Mutations in a minibinder against a NifX-family protein

The target was a predicted Fe-Mo cluster-binding protein of the NifX family, from Eubacteriales, possibly a single domain of it. The starting design was a helical minibinder of 93 residues.

Target sequence: MDDGFKIAVASSDGVVINKHFGKSRVFRIYSVDEDERVHFEEVRHVTPVCEGGEHDEDRLDQNLQELSDCRYLLVARIGSEAYLRAEHYGIESYELPGLIDESIDRLIKFIKIQNLFTKKG

Starting design: LARLIRLVRELRRVLYNPRLSLSEKVRRAEKIADKIIREVSKLTEFTPEDLAVYLRYALGKKMPGEGPPTAFEYYMFVLNSMENVVEKLKEAQ

All structures and effects on binding described here were computational predictions, not measurements.

The binder sat with helices 3 and 4 against a target helix running from Lys109 to Phe117. Binder Phe46, Val53 and Tyr54 lay along its hydrophobic face, while Glu45 and Asp50 formed salt bridges with target Lys112 and Lys109. Several binder side chains surrounded target Phe117. Farther along helix 3, Tyr57 and Lys61 reached a target strand around Tyr94. Each trial was compared with the reference, meaning the best design up to that point.

Trial 1. Arginine was put in place of Pro64, a binder loop residue with no lasting hold on the target. The change increased the binder's predicted affinity, and this design became the reference. Arg64 formed a salt bridge with target Glu95, hydrogen-bonded to the backbone of Ile78 and lay against Tyr83. Its long, positively charged side chain probably extended the interface to partners that proline could not reach.

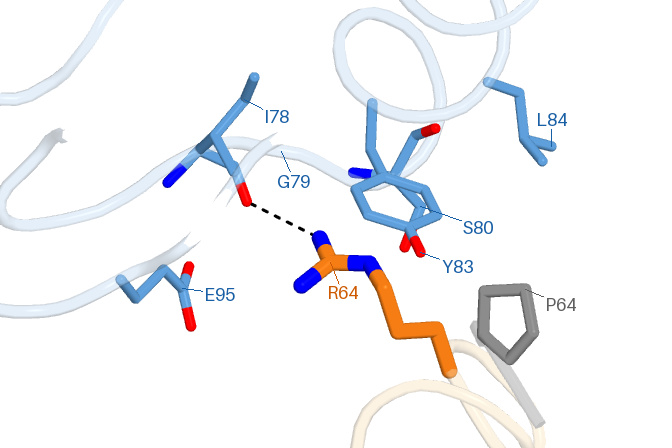
Arginine in place of Pro64 near target Ile78, Tyr83 and Glu95, with the old side chain gray, the new one orange and target residues blue. In every panel, a dashed line is a polar contact in that particular model; the text counts only contacts that most of the models share.

Trial 2. Lysine went in place of Leu43 in helix 2, and asparagine in place of Ser81 in helix 4. Leu43 had not engaged the target, whereas Ser81 touched its Phe117. Carrying both mutations, the binder formed a stronger modelled interaction than the reference, and both were kept. Lys43 made no persistent contact, and Asn81 still met Phe117. The contacts did not explain the gain, and neither mutation could be credited alone.

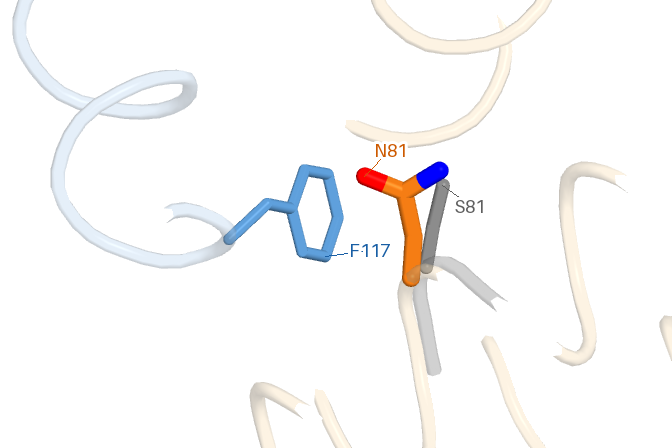
Asparagine in place of Ser81, beside target Phe117.

Trial 3. Tyrosine was put in place of Val85, which rested on target Leu116 and Phe117 from helix 4. The model suggested that this enhanced recognition of the target, and Tyr85 joined the reference. It touched the same residues, while binder Leu55 lost its contact with Phe117. The longer side chain plausibly covered this hydrophobic end of the target helix more fully than valine had.

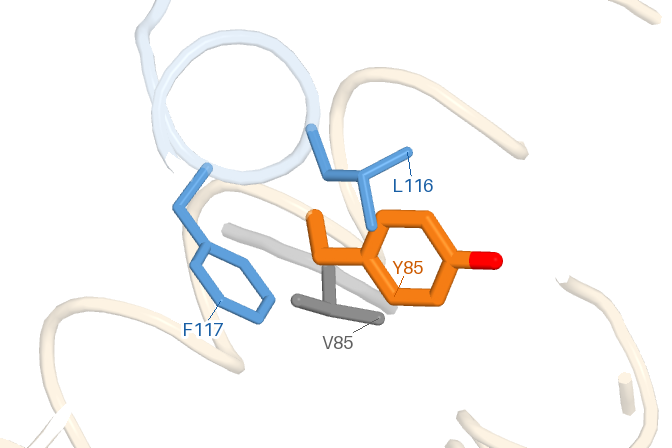
Tyrosine in place of Val85, with target Leu116 and Phe117.

Trial 4. Leucine was tried in place of Phe46, a loop residue that spanned target Lys109, Lys112, Ile113 and Leu116. Against the reference, predicted binding was weaker, so Phe46 stayed. Leu46 reached only Ile113, and the neighboring salt bridge from binder Glu45 to target Lys112 disappeared, although Leu55 regained Phe117. The broad ring had probably covered both the hydrophobic residues and the lysines' aliphatic stems, and may have helped position the loop.

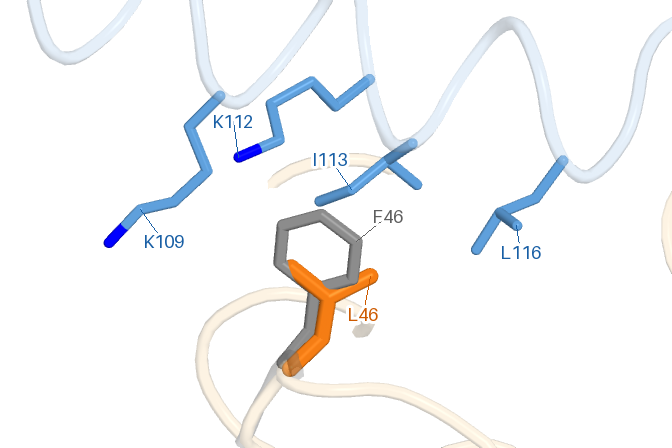
Leucine in place of Phe46, among target Lys109, Lys112, Ile113 and Leu116.

Trial 5. Leucine went in place of Lys90, late in helix 4 and clear of the target. The change did not alter predicted affinity and was not kept. Leu90 also stayed off the interface, so the added hydrophobic surface apparently had nothing on the target to cover.

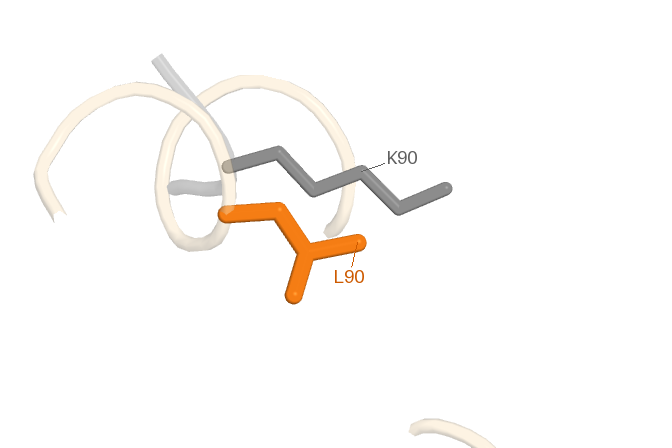
Leucine in place of Lys90, with no target residue close enough to draw.

Trial 6. Helix 1 received lysine in place of Ala2 and valine in place of Ile5, neither of which contacted the target. With this pair, the modelled interaction matched that of the reference, which stood. The new side chains found no partners either, consistent with this helix serving as scaffold.

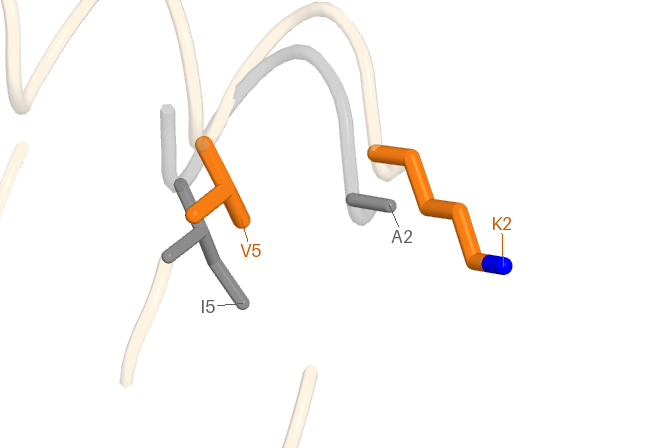
Lysine in place of Ala2 and valine in place of Ile5, both too far from the target for it to appear.

Trial 7. Glutamate in place of Arg9, in helix 1, was combined with leucine in place of Lys90. Both original residues lay outside the interface. The model suggested no effect on recognition, and the pair was set aside. Neither replacement reached the target. Binder Lys88 newly brushed target Thr118, without evident benefit.

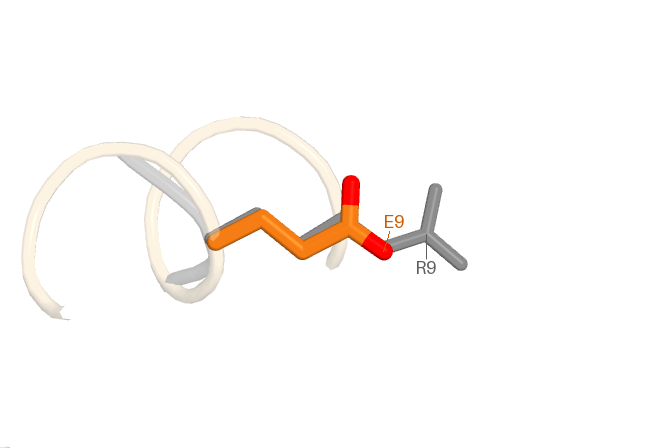
Glutamate in place of Arg9, with no target residue nearby.

Trial 8. Glutamate went in place of Ala52 in helix 3, and lysine in place of Glu66 in the following loop. Neither position had a regular partner on the target. Compared with the reference, computed binding was equivalent, and neither mutation was retained. The new charges remained unpaired with the target, which probably explained their lack of effect. Elsewhere, binder Arg64 settled against target Ile78, and Lys88 against Thr118.

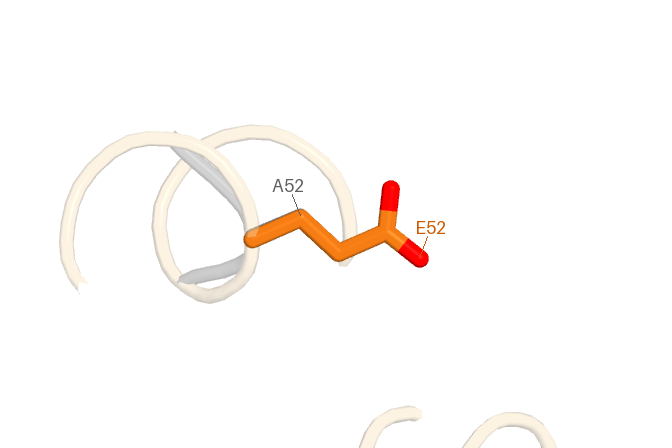
Glutamate in place of Ala52, with no target residue within drawing range.

Trial 9. Helix 3 received arginine in place of Tyr57 and leucine in place of Lys61. Tyr57 had rested on target Tyr94, Leu96 and Phe110 and hydrogen-bonded to the Glu95 backbone. Lys61 had lain against Tyr83 and Tyr94, formed a salt bridge with Glu92, and hydrogen-bonded to Tyr83 and the Ser93 backbone. Together the mutations decreased predicted affinity and were dropped. Arg57 kept only Phe110, and Leu61 only Tyr94. Binder Val53 lost Phe110, while Ala58 gained it and Leu51 gained Phe117. Losing the polar bonds along the strand was a likely cause, though the blame could not be divided between the mutations.

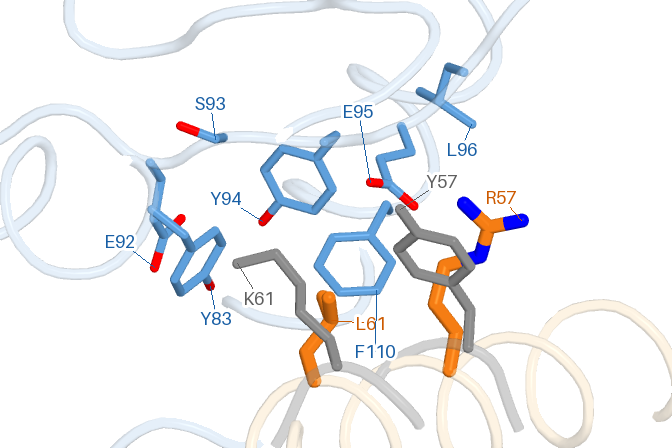
Arginine in place of Tyr57 and leucine in place of Lys61, facing target Tyr83, Glu92 to Leu96, and Phe110.

Trial 10. Glutamate was tried alone in place of Ala52, which had no contact with the target. The resulting interaction was predicted to match that of the reference, so alanine stayed. Glu52 found no partner, although binder Leu55 touched target Phe117 again. Even within an interface helix, this position seemed to tolerate a charge.

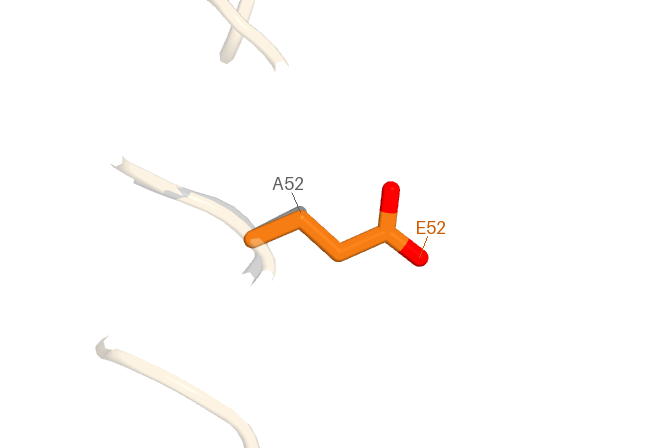
Glutamate in place of Ala52, shown without target residues because none lay close.

Trial 11. Isoleucine went in place of Val53, which touched target Phe110, and serine returned in place of Asn81, which touched Phe117. The model suggested that recognition was unaffected, and the reference stood. Both replacements kept those partners, and binder Val40, Leu51 and Leu55 gained contact with Phe117. Asn81 thus appeared dispensable, at least alongside Ile53, and extra contacts did not by themselves mean better predicted binding.

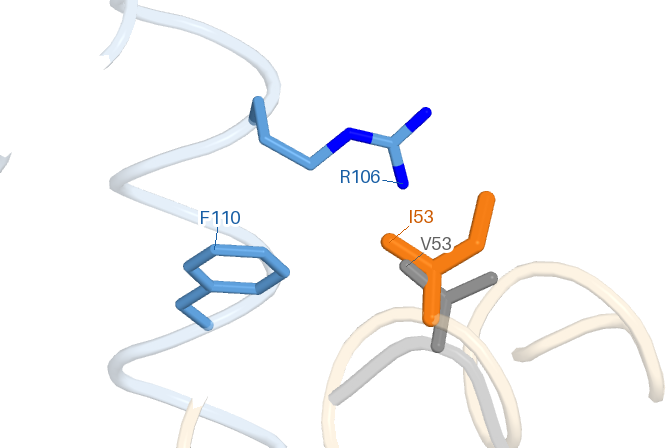
Isoleucine in place of Val53, near target Arg106 and Phe110.

Trial 12. Glutamine was put in place of Arg64, and glycine in place of Lys88. Arg64 had engaged target Ile78, Tyr83 and Glu95, while Lys88, in helix 4, hydrogen-bonded to the backbone of Asn115, Leu116 and Thr118. Relative to the reference, predicted binding was weaker, and the pair was discarded. Gln64 preserved the Ile78 hydrogen bond and the Tyr83 contact but not the salt bridge, and Gly88 lost touch with the target. Lysine suits the exposed carbonyls at the end of a helix, and glycine can also loosen the binder's own helix. Either mutation, or both, could have been responsible.

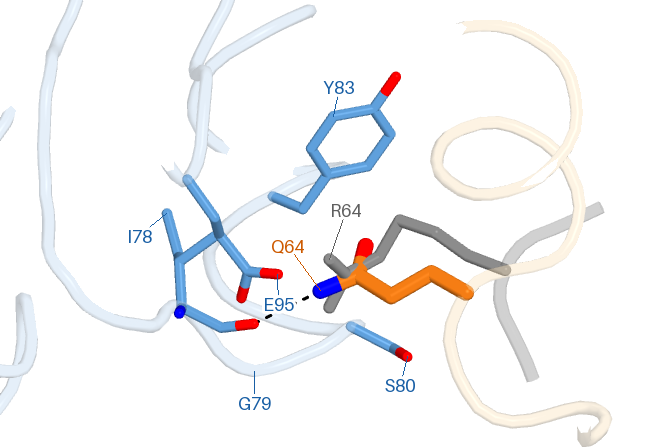
Glutamine in place of Arg64, near target Ile78, Tyr83 and Glu95.

Trial 13. Phenylalanine went in place of both Tyr57 and Lys61, which packed against the target strand and made polar bonds with Glu92, Ser93, Glu95 and nearby Tyr83. The double change sharply decreased predicted affinity and was not kept. Phe57 still met Tyr94, Leu96 and Phe110, and Phe61 still met Tyr83 and Tyr94, but their hydrogen bonds and the salt bridge were gone. Binder Val53 also lost Phe110, while Lys88 picked up Thr118. Together with trial 9, this suggested that packing could not substitute for polar pairing here. The contacts did not explain why this loss was the larger.

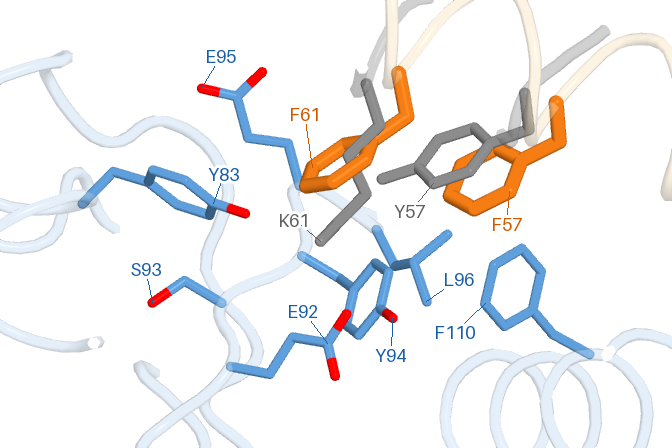
Phenylalanine in place of Tyr57 and Lys61, beside target Tyr83, Glu92 to Leu96, and Phe110.

Trial 14. Glutamate was tried alone in place of Arg9, away from the interface in helix 1. The binder's computed interaction matched that of the reference, and arginine was retained. Glu9 made no contact, so the charge reversal was presumably too remote to matter.

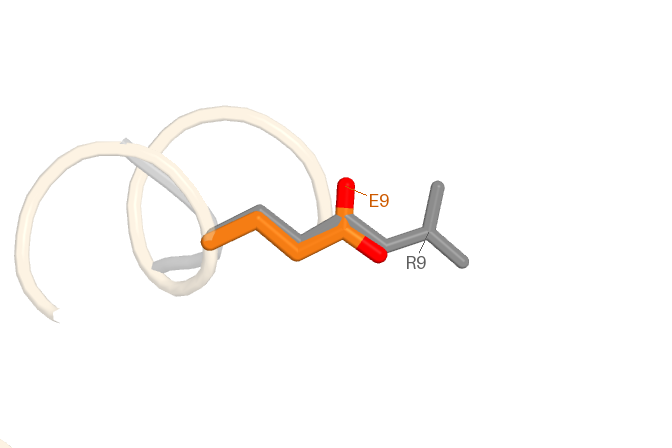
Glutamate in place of Arg9, too distant for any target residue to be drawn.

Trial 15. Valine was tried alone in place of Ile5, another helix 1 residue without a target partner. The model suggested no change in recognition, and the reference stood. Val5 remained out of reach. Binder Glu87 and Lys88 gained contacts with target Lys119 and Thr118, respectively, but these peripheral shifts seemed to count for little.

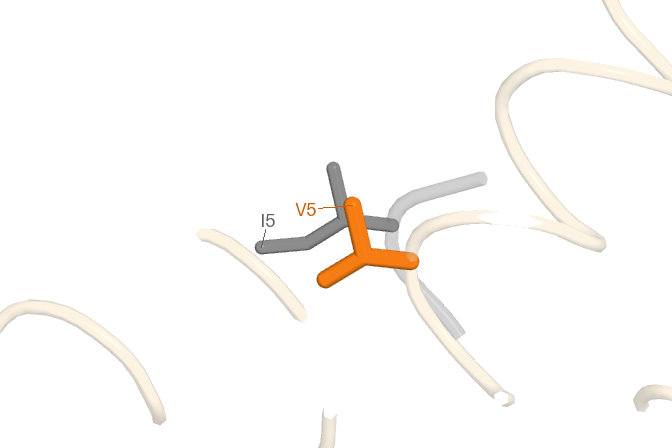
Valine in place of Ile5, with no target residue in the vicinity.

Trial 16. Arginine went in place of Tyr85, which covered target Leu116 and Phe117. Against the reference, modelled binding was equivalent, so tyrosine stayed. Arg85 touched both residues and added a hydrogen bond to the Leu116 backbone, while binder Lys88 brushed Thr118. Since tyrosine had outdone valine and arginine matched tyrosine, reach probably mattered more here than an aromatic ring.

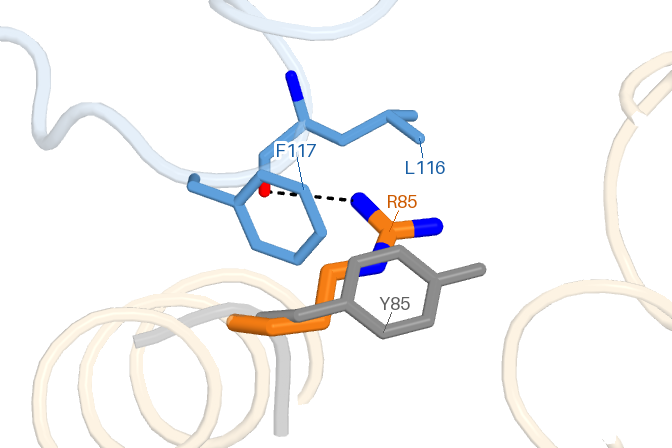
Arginine in place of Tyr85, with target Leu116 and Phe117.

Trial 17. Leucine was put in place of Tyr54, which lay in helix 3 against target Phe110, Ile113, Gln114 and Phe117. The change greatly decreased predicted affinity and was not kept. Leu54 held Phe110 and Ile113 and picked up Lys109, but lost Gln114 and Phe117. Binder Tyr57 also lost Leu96, and the return of Leu55 to Phe117 did not compensate. Leucine was probably too short to span the target's phenylalanines as tyrosine had.

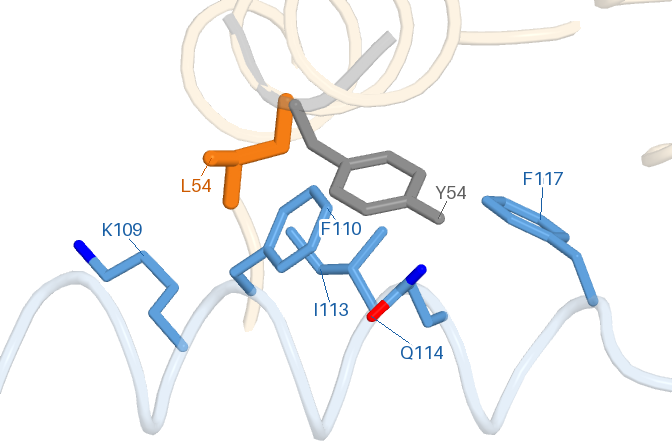
Leucine in place of Tyr54, against target Lys109, Phe110, Ile113, Gln114 and Phe117.

The best design overall was that of trial 3, carrying Lys43, Arg64, Asn81 and Tyr85. It was predicted to bind far better than the starting design, and its interface was modelled with confidence.

Final design: LARLIRLVRELRRVLYNPRLSLSEKVRRAEKIADKIIREVSKKTEFTPEDLAVYLRYALGKKMRGEGPPTAFEYYMFVLNNMENYVEKLKEAQ

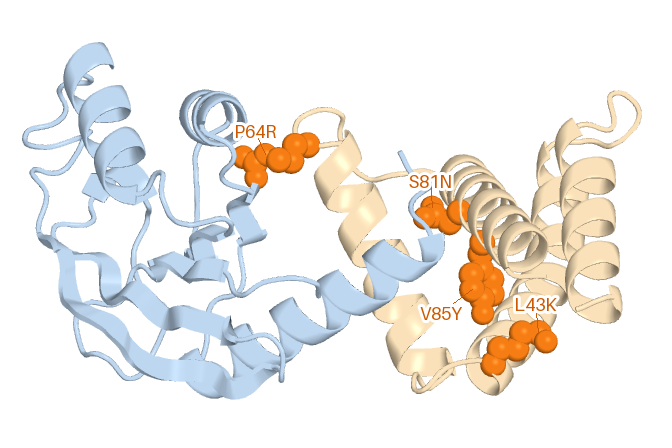
The whole final complex, with the target pale blue, the binder pale orange and the side chains that differ from the start as orange spheres.

Against the target helix, the predictions favored large aromatic side chains on the binder: Tyr54 spanning target Phe110 to Phe117, and Phe46 covering Lys109, Lys112, Ile113 and Leu116, with Glu45 and Asp50 pairing with those lysines. Binder position 85 did best with a long side chain, tyrosine or arginine, over target Leu116 and Phe117. Around the target strand, the predictions favored residues that both packed and made polar bonds: Tyr57 to the Glu95 backbone, Lys61 to Glu92 and Arg64 to Glu95. Binder Lys88 at the end of the target helix may also have helped, though it, Tyr57 and Lys61 were only changed in paired mutations. The changes to avoid were leucine at 46 or 54 and the removal of polar groups from 57 and 61 together, or from 64 and 88 together. Mutations at binder positions 2, 5, 9, 52, 66 and 90, all outside the interface, offered no predicted gain.